# Varying a minibinder against acylphosphatase

The target is acylphosphatase from Bacillaceae.

Target sequence: MPRYDITVTGRVQGVGFRYFAQLEAKQRELTGWVKNEDDGSVRMEAEGKEEALNNFIRALAQARYPAEVDDIIPLTIESVETESDFRIIH

Starting binder: MDLRDLTMDQLKVISDYLFRQIQFYNRLIAAAESEEVRERYKEIRKRYKDAFSDVVIVIQEKMAEEERRQ

Structure prediction before any mutation:
Amino acid sequence: MPRYDITVTGRVQGVGFRYFAQLEAKQRELTGWVKNEDDGSVRMEAEGKEEALNNFIRALAQARYPAEVDDIIPLTIESVETESDFRIIH
Amino acid sequence: MDLRDLTMDQLKVISDYLFRQIQFYNRLIAAAESEEVRERYKEIRKRYKDAFSDVVIVIQEKMAEEERRQ
């Protein structure tokens, strides 16, 4: 199954965005992780069916105020295939 | 004064200001010439982040109240 390295910029830290991302990913049976970066962005890796990944990215773009997404930058990376959850890491 | 006494419009103005301060200090931290300067900027940014978090909590409470009325 494909795996994406996703960088999200905007007003995305301190607004519940990681929790939102985790819920959306779990609902779509995606595995991986999400993390705040020190530069203010949110970074994640998500793995699953390509259609689920595309729908996940669309959901991230529609995050509700006070979150506000400016850009989402996905890159295809090698799959891990051993993960069973989508975790918030620090 | 309690943040809950403010209107949604007032809270949005405050949160936008605090977010801009966080972004400004993110840039200063990235460009810092020494660890001492970087740590000083991180301390200032933390104060803005804490205030931003407090305002966001109240915004989210007011949004949840609005949703219950609908």

All structures and changes in binding described here are predictions, not measurements.

## Variant 1

Problem: Does the binder mutation K12→S bring any binding benefit over the starting design, our initial reference?

Solution: None, it is a predicted liability. Binder K12, in helix 1, rests against target Y65. Serine is probably too short to reach that ring, and the variant cannot be placed reliably on the target.

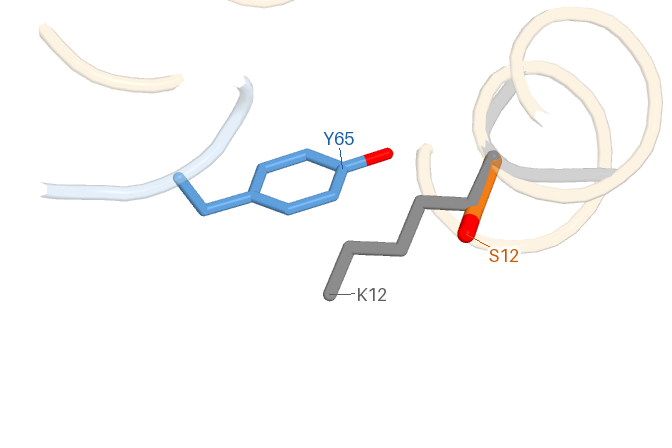
K12→S overlaid on the reference pose near target Y65, with the old side chain gray, the new one orange and target residues blue. The close-ups each come from a single predicted structure, whose polar contacts are dashed; only those that persist from model to model count as bonds in the text.

## Variant 2

Problem: Is K12→F an upgrade over the reference?

Solution: No, it is a predicted downgrade, with an uncertain binding position. Phenylalanine could in principle stack on target Y65, but a rigid ring may fit less well than lysine's flexible, charged chain.

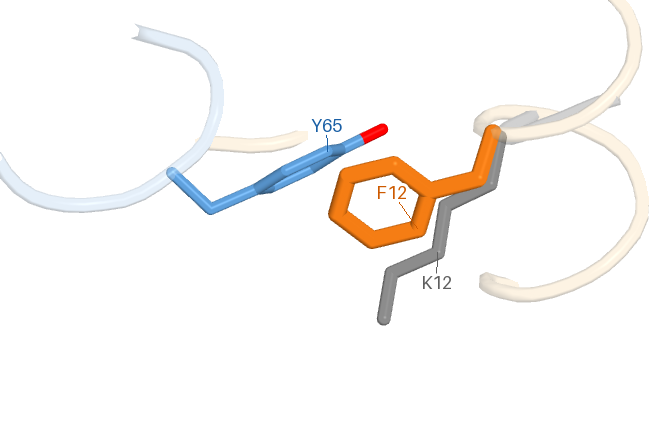
K12→F overlaid on the reference pose near target Y65.

## Variant 3

Problem: Could you say whether F52→Y + V56→L is a favourable change?

Solution: It is computed to be unfavourable. In helix 2, binder F52 lies against target R11, G14 and V15, and binder V56 against target V15 and P66. The added hydroxyl or longer leucine may crowd these loops, but no dependable pose emerges and neither mutation is tested alone.

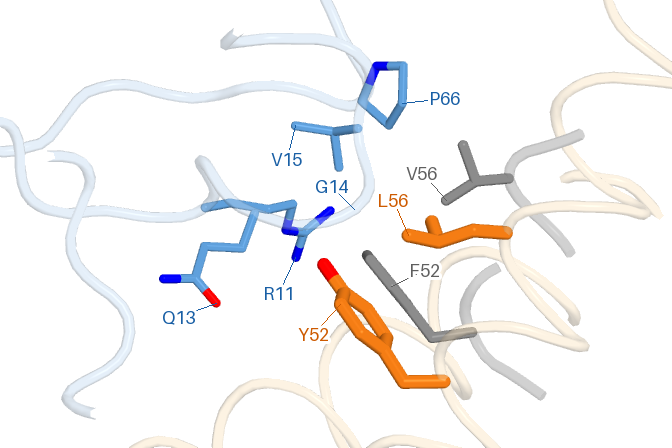
F52→Y + V56→L with target R11, Q13, G14, V15 and P66.

## Variant 4

Problem: Is the I29→K variant an improvement over the reference?

Solution: No, it is a predicted step backward, and its placement is uncertain. Binder I29, in helix 1, has no steady hold on the target, so contacts do not explain this. Replacing a hydrophobic side chain with a charged one might disturb the binder's own packing.

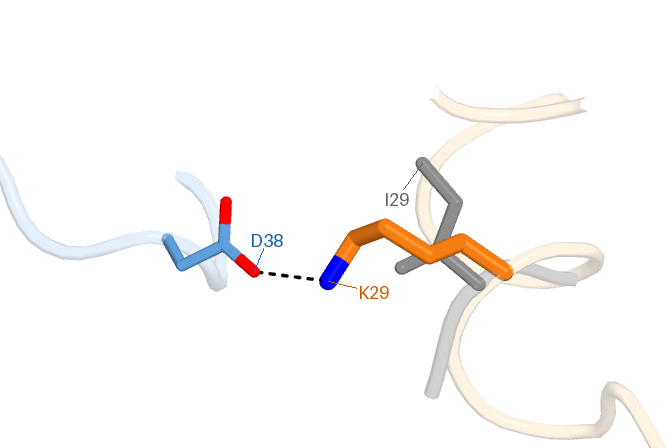
I29→K with target D38.

## Variant 5

Problem: Should the F19→W + V56→F variant bind worse than the reference?

Solution: Yes, it is expected to bind worse. Binder F19, in helix 1, leans on target R11, while binder V56 meets target V15 and P66. Both replacements add bulk and either might overfill its site, though there is no trustworthy pose to check.

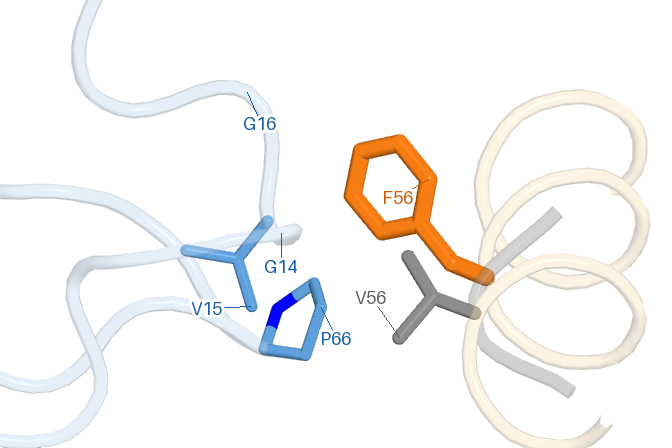
V56→F with target G14, V15, G16 and P66.

## Variant 6

Problem: Where does M63→L land relative to the reference?

Solution: On par in the prediction, so the reference stays. Binder M63, in helix 2, presses on target Y65, whereas the shorter leucine only grazes target Y65 and P66. Binder S15 loses its hydrogen bond to target Y65, while binder Q60 gains contact with target P66. These shifts may roughly cancel.

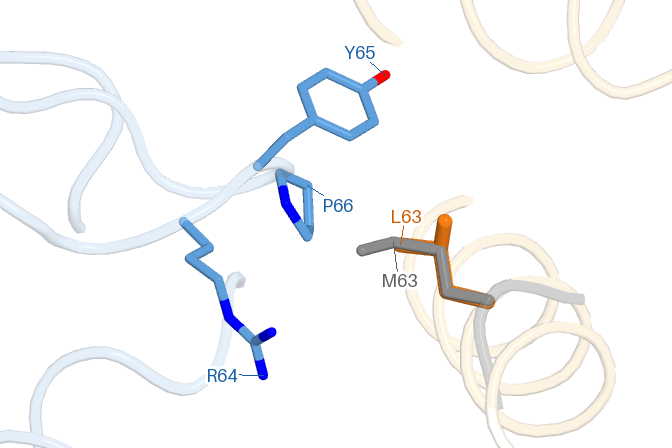
M63→L with target R64, Y65 and P66.

## Variant 7

Problem: Is there any binding benefit from F19→L?

Solution: None, it is a modelled liability, with no clear docking position. Binder F19 offers target R11 a flat aromatic face, a common partner for arginine. Leucine is also hydrophobic but lacks that face, which suggests the ring matters.

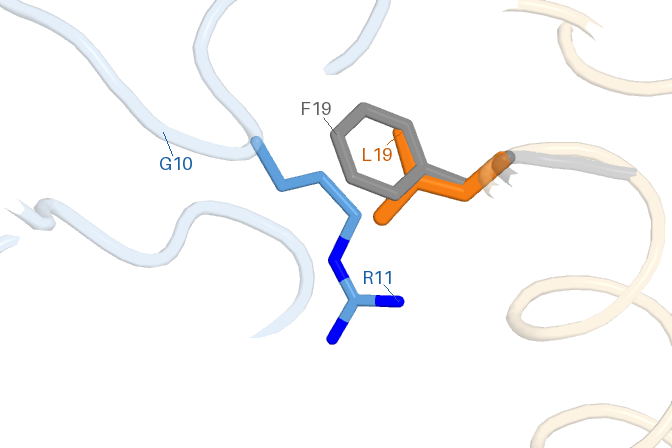
F19→L overlaid on the reference pose near target G10 and R11.

## Variant 8

Problem: Is E35→D + E39→K an upgrade over the reference?

Solution: Yes, it is a predicted upgrade, and both mutations enter the reference. Neither helix 2 position steadily touches the target before or after, although binder Q60 gains contact with target P66. The effect seems indirect, perhaps through altered surface charge, and cannot be credited to either mutation alone.

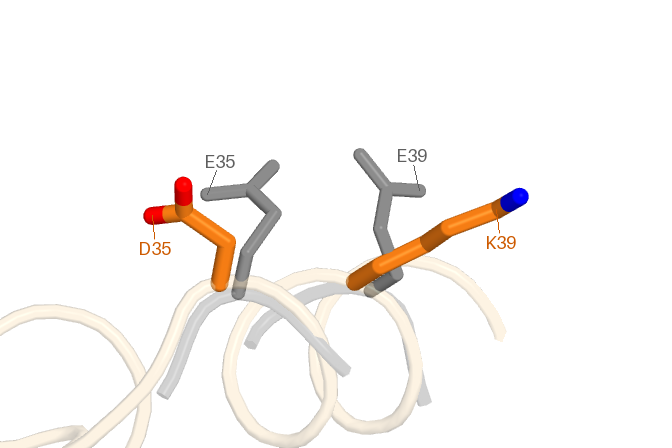
E35→D + E39→K, with no target residue close enough to draw.

## Variant 9

Problem: Could you say whether M63→F is favourable for binding?

Solution: It is predicted to be strongly unfavourable, and no reliable pose remains. Binder M63 fits a flexible chain against target Y65. Since leucine is tolerated here, the difficulty is plausibly the ring's bulk and rigidity.

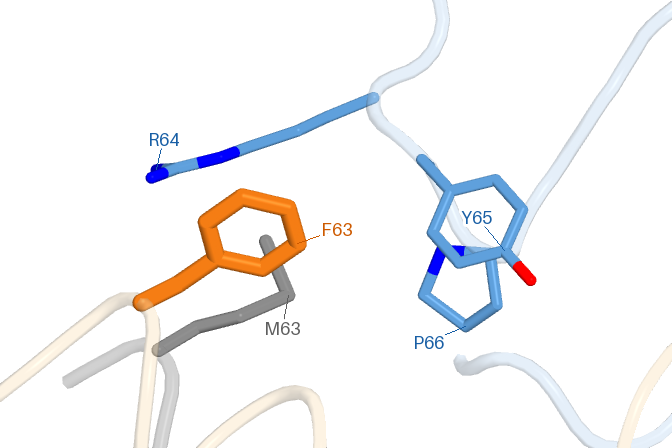
M63→F with target R64, Y65 and P66.

## Variant 10

Problem: Is the D16→W + V56→L variant an improvement over the reference?

Solution: No, it is a large predicted step backward, leaving the pose in doubt. Binder D16, in helix 1, forms a salt bridge with target R11 that tryptophan cannot make. Leucine enlarges binder V56 where it meets target V15. Lost charge pairing, crowding or both could be responsible.

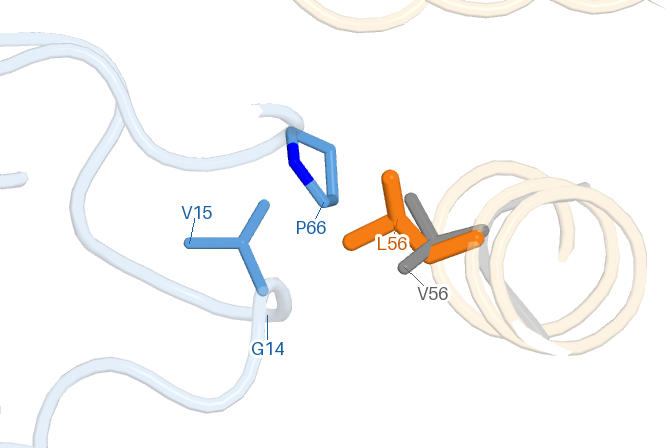
V56→L overlaid on the reference pose near target G14, V15 and P66.

## Variant 11

Problem: Should the K49→N + F52→D variant bind worse than the reference?

Solution: Yes, weaker binding is predicted. In helix 2, binder position 49 loses a faint contact with target Q13, and position 52 trades packing against target R11, G14 and V15 for a salt bridge to that arginine. Binder S15 and D16 gain hydrogen bonds to target R11 and Y65 respectively, while binder Q60 leaves target P66. The new polar contacts apparently fail to repay the lost packing.

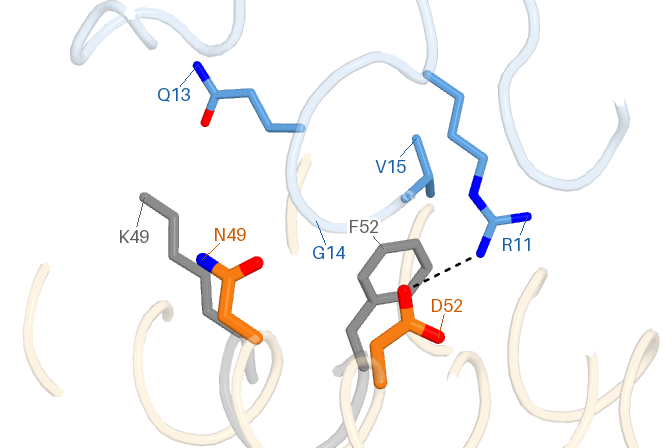
K49→N + F52→D with target R11, Q13, G14 and V15.

## Variant 12

Problem: Where does K12→R + I29→V land relative to the reference?

Solution: Below it in the prediction. Binder R12 lies against target Y65 as lysine does, and binder V29 brushes target D38 as isoleucine does. These similar contacts neither explain the decline nor single out a mutation.

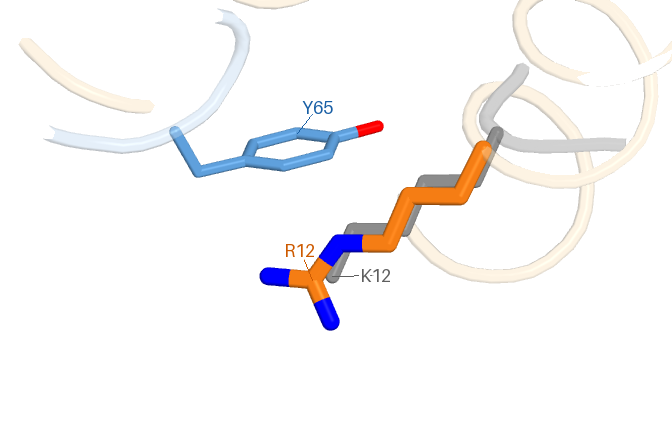
K12→R with target Y65.

## Variant 13

Problem: Is there any binding benefit from K12→I + F52→S?

Solution: None, it is a severe predicted liability, with no dependable placement. Isoleucine offers target Y65 a shorter, branched partner, and serine removes the ring covering target R11, G14 and V15. Both contact patches probably suffer, though their shares cannot be separated.

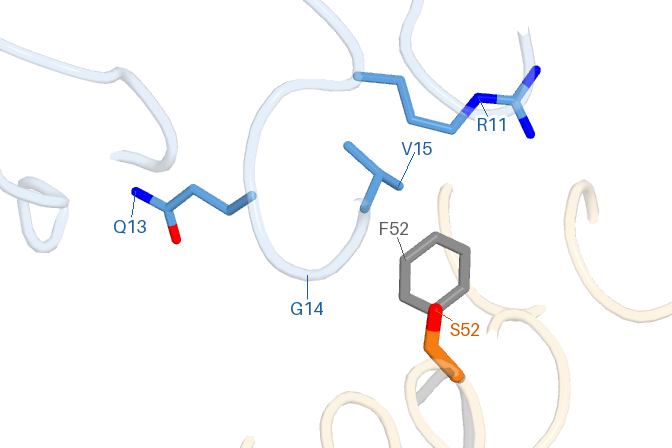
F52→S overlaid on the reference pose near target R11, Q13, G14 and V15.

## Variant 14

Problem: Is K12→L an upgrade over the reference?

Solution: No, it is a steep computed downgrade, and the pose is uncertain. With serine and phenylalanine also faring worse, hydrophobicity or size alone seems insufficient beside target Y65. That ring may prefer lysine's combination of a slender chain and a positive tip.

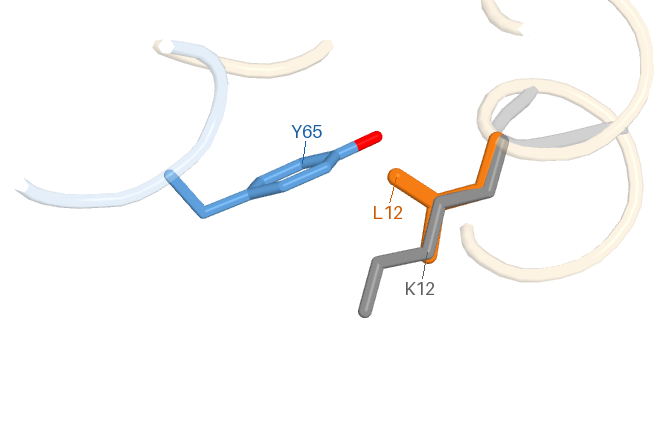
K12→L overlaid on the reference pose near target Y65.

## Variant 15

Problem: Could you say whether I14→L is a favourable change?

Solution: Yes, it is predicted to be strongly favourable, and it joins the reference. Binder position 14, in helix 1, makes no steady target contact with either side chain, so contacts do not explain the gain. Leucine generally suits helices better than isoleucine and might steady this one.

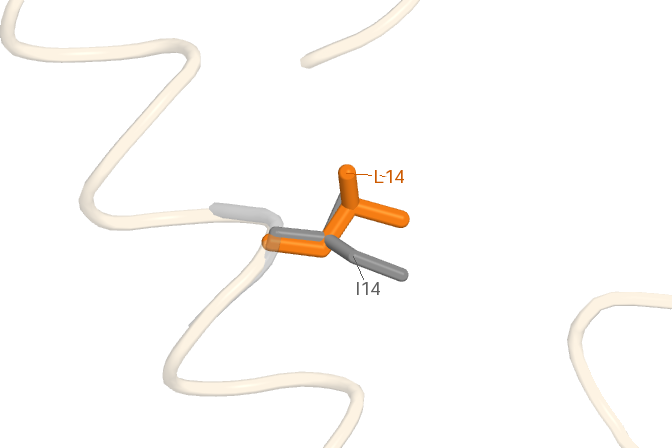
I14→L, with no target residue close enough to draw.

## Variant 16

Problem: Is the F19→E variant an improvement over the reference?

Solution: No, it is a major predicted step backward, without a convincing pose. Glutamate could in principle pair with target R11, but it removes the ring resting on that residue. As with leucine here, losing the aromatic face is a plausible cause.

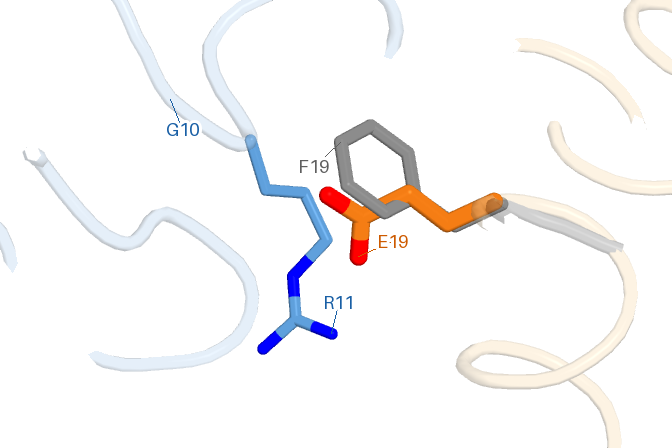
F19→E overlaid on the reference pose near target G10 and R11.

## Variant 17

Problem: Should the S15→L variant bind worse than the reference?

Solution: No, it is predicted to bind far better and becomes the reference. Binder S15, in helix 1, only skims target Y65, whereas leucine settles against target R11. Binder F19 also gains contact with target G10. This added packing appears to outweigh two losses: binder D16's salt bridge to target R11 and binder Q60's contact with target P66.

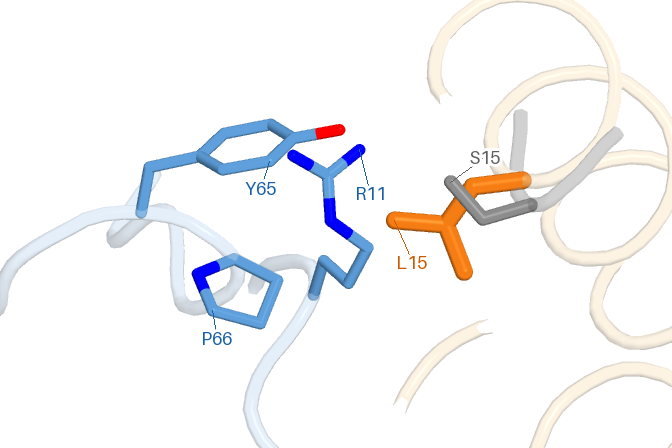
S15→L with target R11, Y65 and P66.

## The resulting design

The best design carries I14→L + S15→L + E35→D + E39→K. It is predicted to bind far better than the start, with a confidently modelled interface.

Final binder: MDLRDLTMDQLKVLLDYLFRQIQFYNRLIAAAESDEVRKRYKEIRKRYKDAFSDVVIVIQEKMAEEERRQ

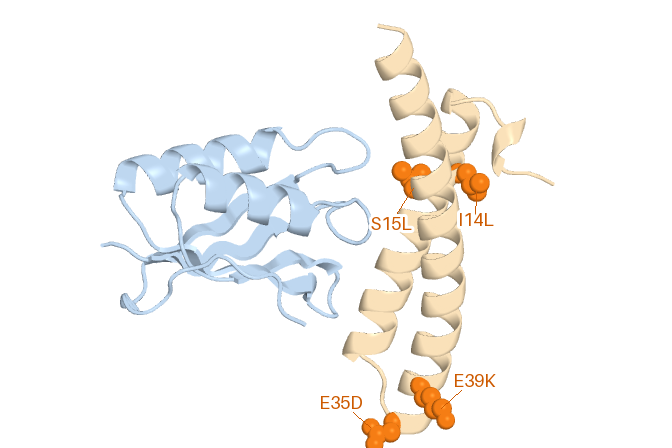
The final complex, with the target pale blue, the binder pale orange and side chains that differ from the start as orange spheres.

## What this target wants

The predictions favor hydrophobic and aromatic packing around target R11 and its loop. Binder L15, F19 and F52 all meet that arginine, with the two rings also covering target G10, G14 and V15. A compact valine at binder position 56 adds contact with target V15.

Around target Y65, they favor lysine at binder position 12 and methionine or leucine at 63, alongside the hydrophobic I59. Binder N26 and R45 hydrogen-bond to the backbones of target D39 and D38 respectively, and binder R45 also forms a salt bridge with target D38. Binder positions 26, 45 and 59 are never varied, so their preferences are untested. Away from direct contact, the predictions favor binder L14 and the D35 and K39 pair.

They disfavor removing the rings at binder positions 19 and 52, even for an acid that could pair with target R11. Replacing binder K12, or placing lysine at 29 or phenylalanine at 63, also fares poorly. Larger residues at binder position 56 deserve caution, although they appear only alongside other mutations.